Nanobody variants against a Bacteroides DUF4248 domain-containing protein

The surface covered by this nanobody, on a DUF4248 domain-containing protein from Bacteroides, had three main parts: an acidic, tyrosine-bearing stretch near the N terminus, a central patch around a helical tryptophan, and the last helix with its trailing loop. All structures and binding outcomes here were computed from models of the complex, and none was measured.

Target sequence: MKYVEDYENIPGKEWPVRPYYKRELAEAYAPTISPASALNRLSKWMKLNLELDEALRHTGYKGSQKIFTSLQVELIFRYLGKP

Starting binder: EVQLLESGGGLVQPGGSLRLSCAASGFPVGLYVMSWVRQAPGKGPEWVSGIFNMGGDIYYADSVKGRFTISRDNSKNTLYLQMNSLRAEDTAVYYCARDLYIGGRYELDYRGQGTLVTVSS

Modelled complex:
Amino acid sequence: MKYVEDYENIPGKEWPVRPYYKRELAEAYAPTISPASALNRLSKWMKLNLELDEALRHTGYKGSQKIFTSLQVELIFRYLGKP
Amino acid sequence: EVQLLESGGGLVQPGGSLRLSCAASGFPVGLYVMSWVRQAPGKGPEWVSGIFNMGGDIYYADSVKGRFTISRDNSKNTLYLQMNSLRAEDTAVYYCARDLYIGGRYELDYRGQGTLVTVSS
Repeated sequence: MKYVEDYENIPGKEWPVRPYYKRELAEAYAPTISPASALNRLSKWMKLNLELDEALRHTGYKGSQKIFTSLQVELIFRYLGKP
Repeated sequence: EVQLLESGGGLVQPGGSLRLSCAASGFPVGLYVMSWVRQAPGKGPEWVSGIFNMGGDIYYADSVKGRFTISRDNSKNTLYLQMNSLRAEDTAVYYCARDLYIGGRYELDYRGQGTLVTVSS
């Protein structure tokens, strides 16, 4: 099934796949709450989405990281969508 | 096992309303990108509405803006589509879908079997 132009024309900022600071991406997903709350929310969603969690474990993701690699960002966007 | 089951379709007059439901199992709807897609007789599939990130960003196709409302109830693991001011051109089989964001666009991961909406005098 093909998702056409309406899908690709979703309003908002372009988000290329590249390394991002964890805080930067967390704030993009949740811009209306505190940075600490945004980080906690992103971390919980990454853990609770079991398919994403499994994929990130295979990249060597550690919760102590401050920067997501390009591969980790690609996986986050895949399962959670763009910010 | 991922399953999506749509319900709530039926025959309705123009100007009428229907509420579609999609009961999901095997995954929590609140943690995934979810959408409604429809396919009219003799036509290709058309994206209708979606919830596209964990922040709950909601988008609609121009053809349904202002008339349709997507929502979800995570405690019931259910996605909804409230359809108001229905028109004959809204006649279609409506599908609930789980999506992935790959290569800069959303692609189908899973969909249900659909529920038929017929808008006719």

Numbering runs sequentially along each chain and follows no antibody scheme. Edited residues always belong to the binder. Each variant was built on, and compared with, the best design so far, called the incumbent.

Met54Trp/Tyr106Met changed two loops. Met54 in CDR2 had rested on target Trp45 and Leu80, while Tyr106 in CDR3 had touched target Tyr7 and Gly81 and hydrogen-bonded to the Lys82 backbone. Placed in the incumbent, the pair seemed highly unfavorable to predicted binding. No reliable complex emerged. Crowding by tryptophan or loss of the tyrosine's ring and hydroxyl could each have been responsible.

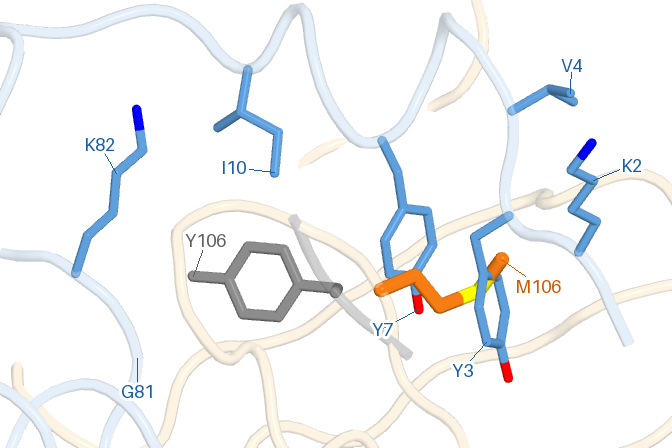
Tyr106Met is laid onto the earlier pose near target Tyr7, Gly81 and Lys82, with the old side chain gray, the new one orange and target residues blue. Throughout, dashed lines are the polar contacts of just the one model drawn; the description keeps to bonds found in a majority of the models.

Leu31Val shortened a CDR1 residue that lay against target Trp45, Leu48 and Asn49, its backbone hydrogen-bonded to Asn49. Introduced into the incumbent, it produced essentially no change in modelled binding and was not kept. Valine preserved all those contacts, although binder Asn53 lost its bond to target Lys82. A smaller aliphatic group apparently sufficed here.

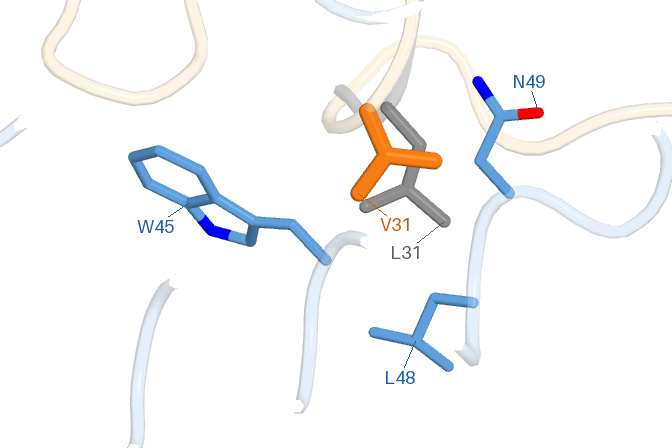
Leu31Val is shown beside target Trp45, Leu48 and Asn49.

In Tyr32Phe/Phe52Lys, the CDR1 tyrosine had touched and hydrogen-bonded to target Asn49 and Glu51, and the CDR2 phenylalanine had leaned on target Tyr7 and Ile10. The variant was predicted to bind far worse. It could not be placed on the target with confidence. Putting a charge against nonpolar surfaces was a plausible cause, though neither edit was tested alone.

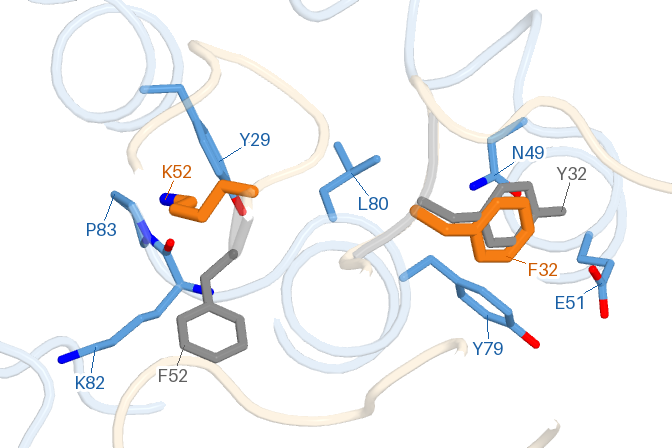
Tyr32Phe/Phe52Lys is overlaid on the earlier pose, with target Tyr29, Asn49, Glu51 and Lys82 among the residues drawn.

Arg98Pro/Leu108Gly altered both ends of CDR3, where Arg98 had formed a salt bridge with target Glu51 and Leu108 had met target Met1 and Tyr3. Following these edits, the complex showed severely impaired computed binding, with no dependable pose. Proline cannot form the salt bridge, glycine offers no side chain for packing, and either might have reshaped the loop.

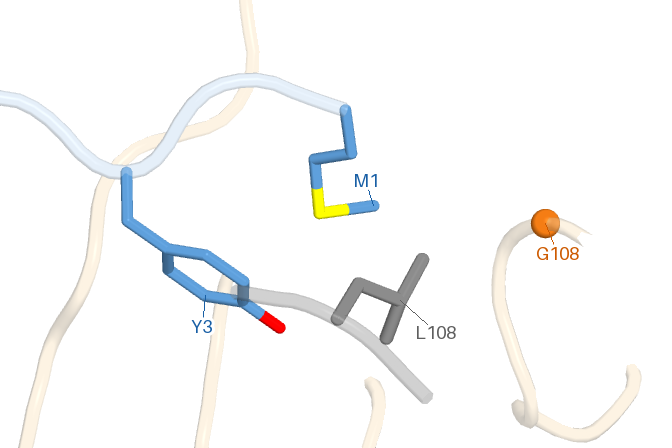
Leu108Gly is laid onto the earlier pose beside target Met1 and Tyr3.

Ile102Asn replaced a CDR3 residue that sat against target Arg78. Predicted binding after this edit deteriorated. Asparagine found no lasting partner, and binder Val37 lost contact with target Tyr3. Arginine carries a hydrocarbon stem beneath its charge, which isoleucine probably suited better than a short polar amide did.

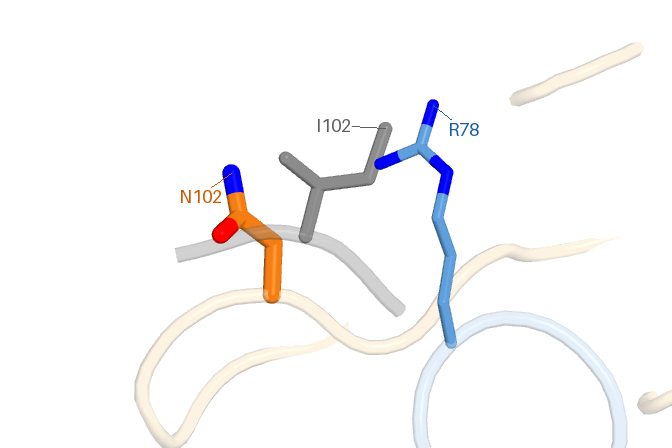
Ile102Asn is shown with target Arg78.

Ser35Leu enlarged a CDR1 residue that had hydrogen-bonded to target Tyr7. Introducing it gave a steep decline in expected binding, and the binder's placement became uncertain. Leucine lacks the hydroxyl needed for that bond, and its bulk may have intruded on the space occupied by the tyrosine.

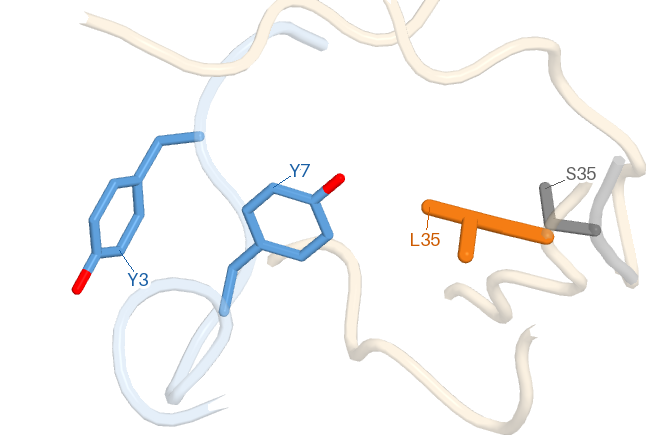
Ser35Leu is shown near target Tyr3 and Tyr7.

Asp99Val/Tyr106Leu changed two CDR3 residues that both lay against target Tyr7. Asp99 had also hydrogen-bonded to it, while Tyr106 had reached target Gly81 and the Lys82 backbone. In the incumbent, this combination appeared unfavorable to modelled binding. Val99 only grazed target Arg78, and Leu106 touched target Ile10 and made a backbone hydrogen bond with Val4. Binder Trp47 and Phe52 also lost target Tyr7, suggesting a rearranged interface whose new contacts did not replace the hold on that ring.

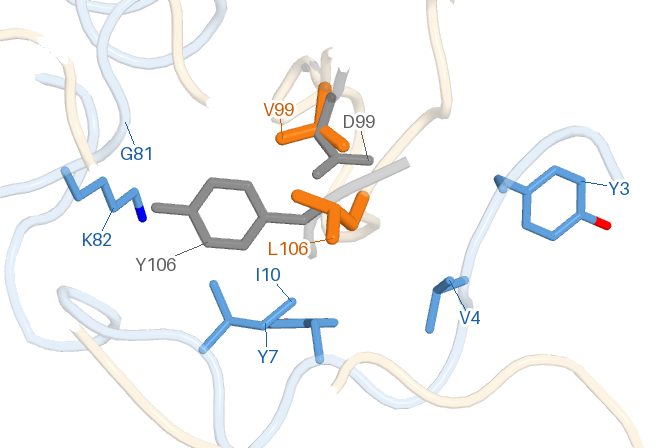
Asp99Val/Tyr106Leu is shown among target Val4, Tyr7, Ile10, Gly81 and Lys82.

Val33Tyr put a large ring at a CDR1 position that had lightly brushed target Tyr79, Leu80 and Gly81. The variant bound far worse, according to the prediction. Tyr33 merely skimmed target Tyr79. Binder Tyr101 gained target Gly81, but binder Phe52, Asn53 and Arg105 each lost an interaction. The ring probably disturbed its neighbors without finding a pocket of its own.

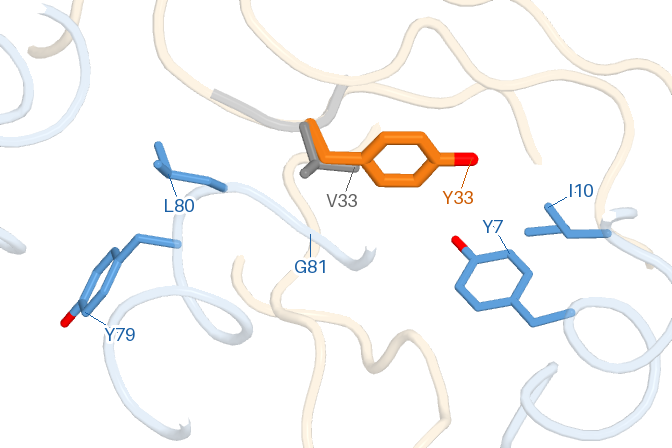
Val33Tyr is shown with target Tyr7, Ile10, Tyr79, Leu80 and Gly81.

Tyr32Thr/Met54Leu exchanged the tyrosine that engaged target Asn49 and Glu51 and the methionine that spanned target Trp45 and Leu80. Following these edits, the modelled complex showed impaired binding. Thr32 made only glancing contact with target Asn49 and Tyr79, while Leu54 kept target Trp45 but lost Leu80. Binder Asn53 and Arg105 again gave up interactions. Thinner packing at either edited position could explain the result.

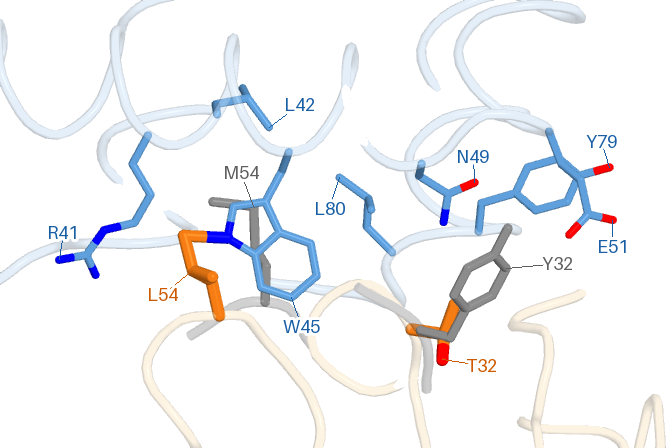
Tyr32Thr/Met54Leu is shown near target Trp45, Asn49, Glu51 and Leu80.

Asn53Gly removed a CDR2 side chain that had touched target Tyr29 and hydrogen-bonded to the Lys82 backbone. Computed binding remained comparable, and the incumbent stayed. Glycine had no consistent contact, binder Phe52 lost target Tyr7, and binder Tyr101 gained target Gly81. The asparagine's bond may have been worth little, as often happens when water can take its place.

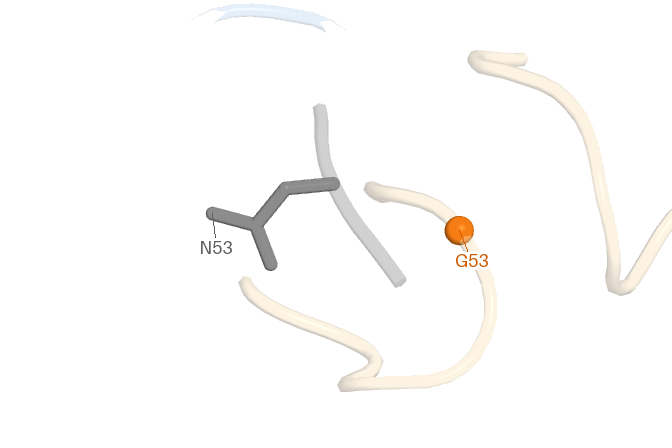
Asn53Gly is shown with the old binder laid onto the new pose and no target residue near enough to draw.

Leu108Ile moved the branch point of the CDR3 side chain that rested on target Met1 and Tyr3. Introducing it brought an improvement in predicted binding, and this variant became the incumbent. Ile108 lay against target Val4 instead, while binder Val37 and Arg105 lost their packing with target Tyr3 and Glu8, respectively. The contacts alone did not explain the gain, though a beta-branched residue may have steadied the base of the loop.

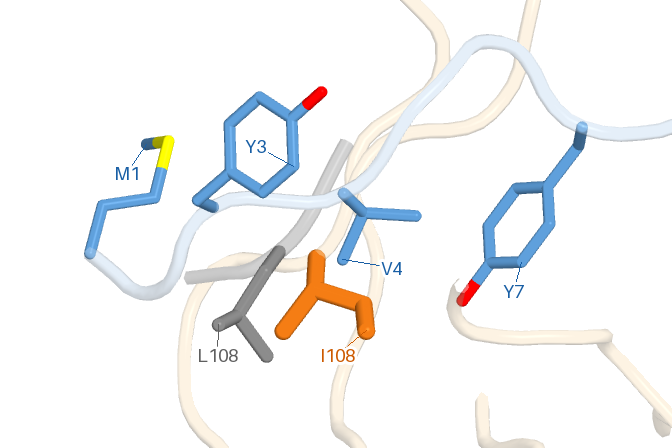
Leu108Ile is shown with target Met1, Tyr3, Val4 and Tyr7.

Tyr32Phe/Met54Pro was made with Ile108 in place. Tyr32 had still hydrogen-bonded to target Asn49 and Glu51, and Met54 had touched target Trp45 and Leu80, with a backbone hydrogen bond to the latter. The pair seemed favorable to computed binding, and both edits were carried forward. Phe32 and Pro54 kept the packing without those hydrogen bonds. Relative to the preceding model, binder Leu31 gained packing with target Asn49, and binder Ser35 and Asp99 gained interactions with target Tyr7. Proline may have stiffened CDR2 in a suitable shape, but the credit could not be divided between the edits.

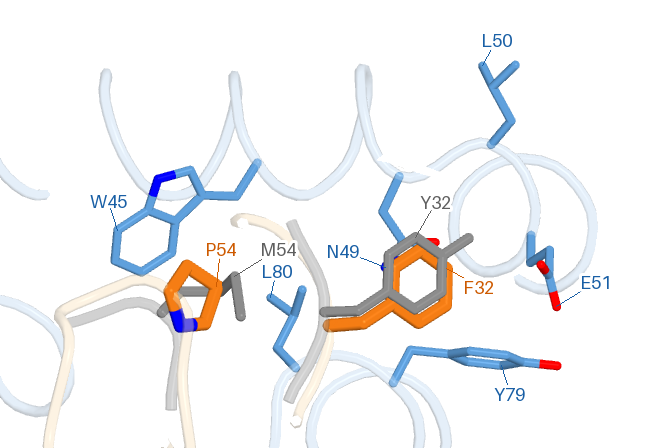
Tyr32Phe/Met54Pro is shown among target Trp45, Asn49, Glu51 and Leu80.

Ser35Ile/Arg105Tyr replaced the serine bonded to target Tyr7 and the CDR3 arginine salt-bridged to target Glu8. Introduced into the incumbent, it produced a large loss in predicted binding. The modelling settled on no trustworthy arrangement. Isoleucine probably shared leucine's difficulty at position 35, so the cost of removing the salt bridge remained unknown.

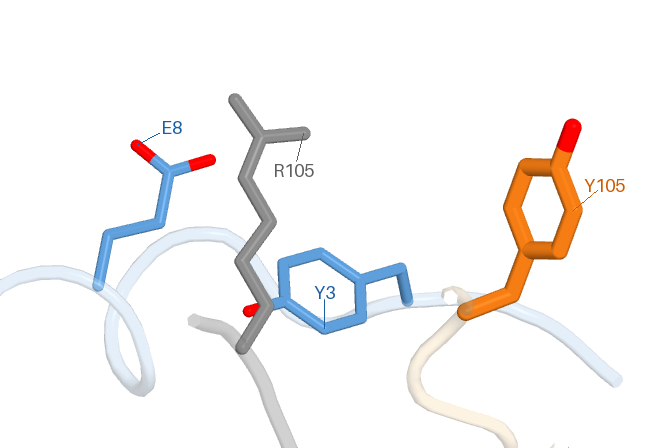
Arg105Tyr is overlaid on the earlier pose near target Tyr3 and Glu8.

Pro54Tyr substituted an aromatic side chain for the compact ring against target Trp45 and Leu80. This variant was expected to bind worse. Yet Tyr54 kept both partners, added target Arg41 and restored the backbone bond to target Leu80, so its own contacts did not account for the loss. Possible causes were a looser CDR2 and the new proximity of two negative charges, binder Glu46 and target Asp6.

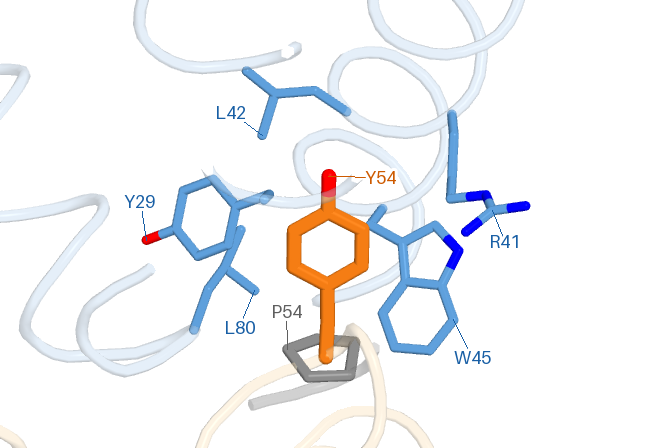
Pro54Tyr is shown with target Tyr29, Arg41, Leu42, Trp45 and Leu80.

Arg98Ser/Ile108Pro changed the arginine paired with target Glu51 and an isoleucine that, in this incumbent, had no persistent target contact. Following these edits, the complex showed greatly impaired predicted binding and lacked a well-defined pose. The missing salt bridge was one likely cause, and distortion of the CDR3 base by proline was another.

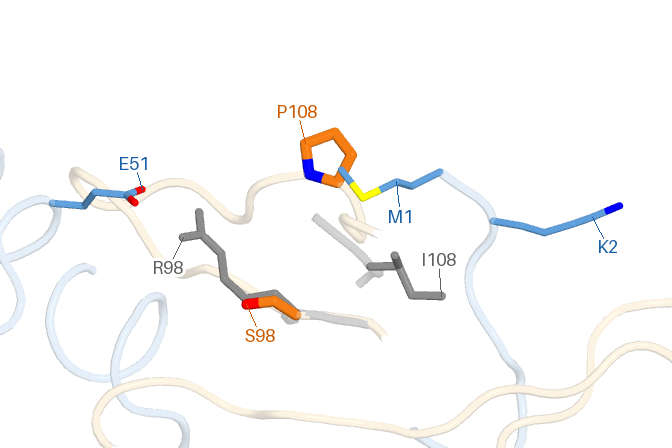
Arg98Ser/Ile108Pro is laid onto the earlier pose with target Met1, Lys2 and Glu51.

Leu100Gly/Ile102Leu altered the part of CDR3 facing the target's last helix. Leu100 had covered target Arg78 and Tyr79, whereas Ile102 by now only brushed Arg78. Modelled binding after these edits deteriorated sharply, and no convincing complex was obtained. Losing Leu100's nonpolar surface seemed a likelier reason than the conservative swap at 102, although the two were not separated.

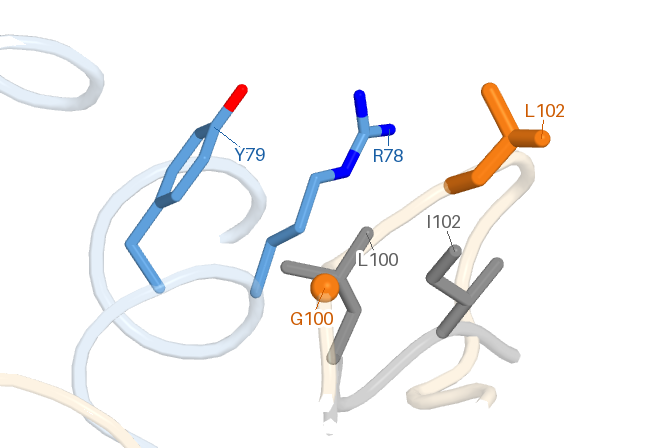
Leu100Gly/Ile102Leu is overlaid on the earlier pose beside target Arg78 and Tyr79.

The best design overall carried Tyr32Phe/Met54Pro/Leu108Ile. It was predicted to bind far better than the start, and its interface was modelled with confidence.

Final binder: EVQLLESGGGLVQPGGSLRLSCAASGFPVGLFVMSWVRQAPGKGPEWVSGIFNPGGDIYYADSVKGRFTISRDNSKNTLYLQMNSLRAEDTAVYYCARDLYIGGRYEIDYRGQGTLVTVSS

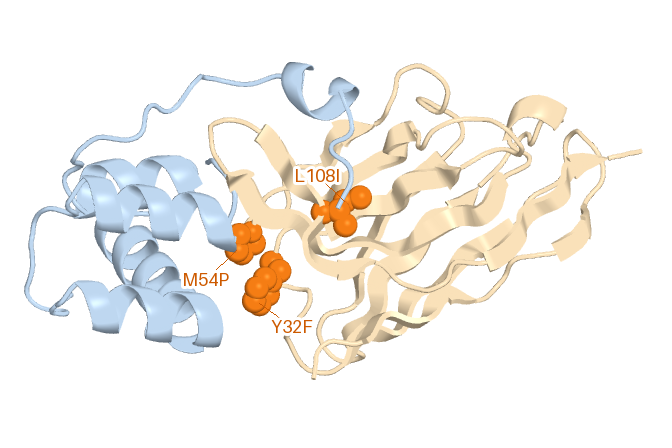
The whole final complex is shown with the target pale blue, the binder pale orange and the side chains that differ from the start as orange spheres.

Taken together, the predictions favored a binder that surrounded target Tyr7, with small hydrogen-bonding side chains at binder positions 35 and 99 and aromatic ones at 47 and 106. Binder Phe52 and Tyr59 covered target Ile10 nearby. Toward the target's C terminus, nonpolar Leu100 and aromatic Tyr101 of the binder held the last helix, with isoleucine preferred to asparagine at 102. Binder Arg98 and Arg105 matched target Glu51 and Glu8, though neither arginine was edited alone.

At the central patch, the models favored an aliphatic residue at binder position 31 and the combination of phenylalanine at 32 with compact proline at 54, while the side chain at 53 appeared dispensable. Isoleucine was preferred to leucine at 108, perhaps for its effect on loop shape. The predictions argued against added bulk at 33 and 35 and large aromatics at 54. On the weaker evidence of paired edits, they also argued against lysine at 52 and against proline or glycine in place of the CDR3 side chains at 98, 100 and 108.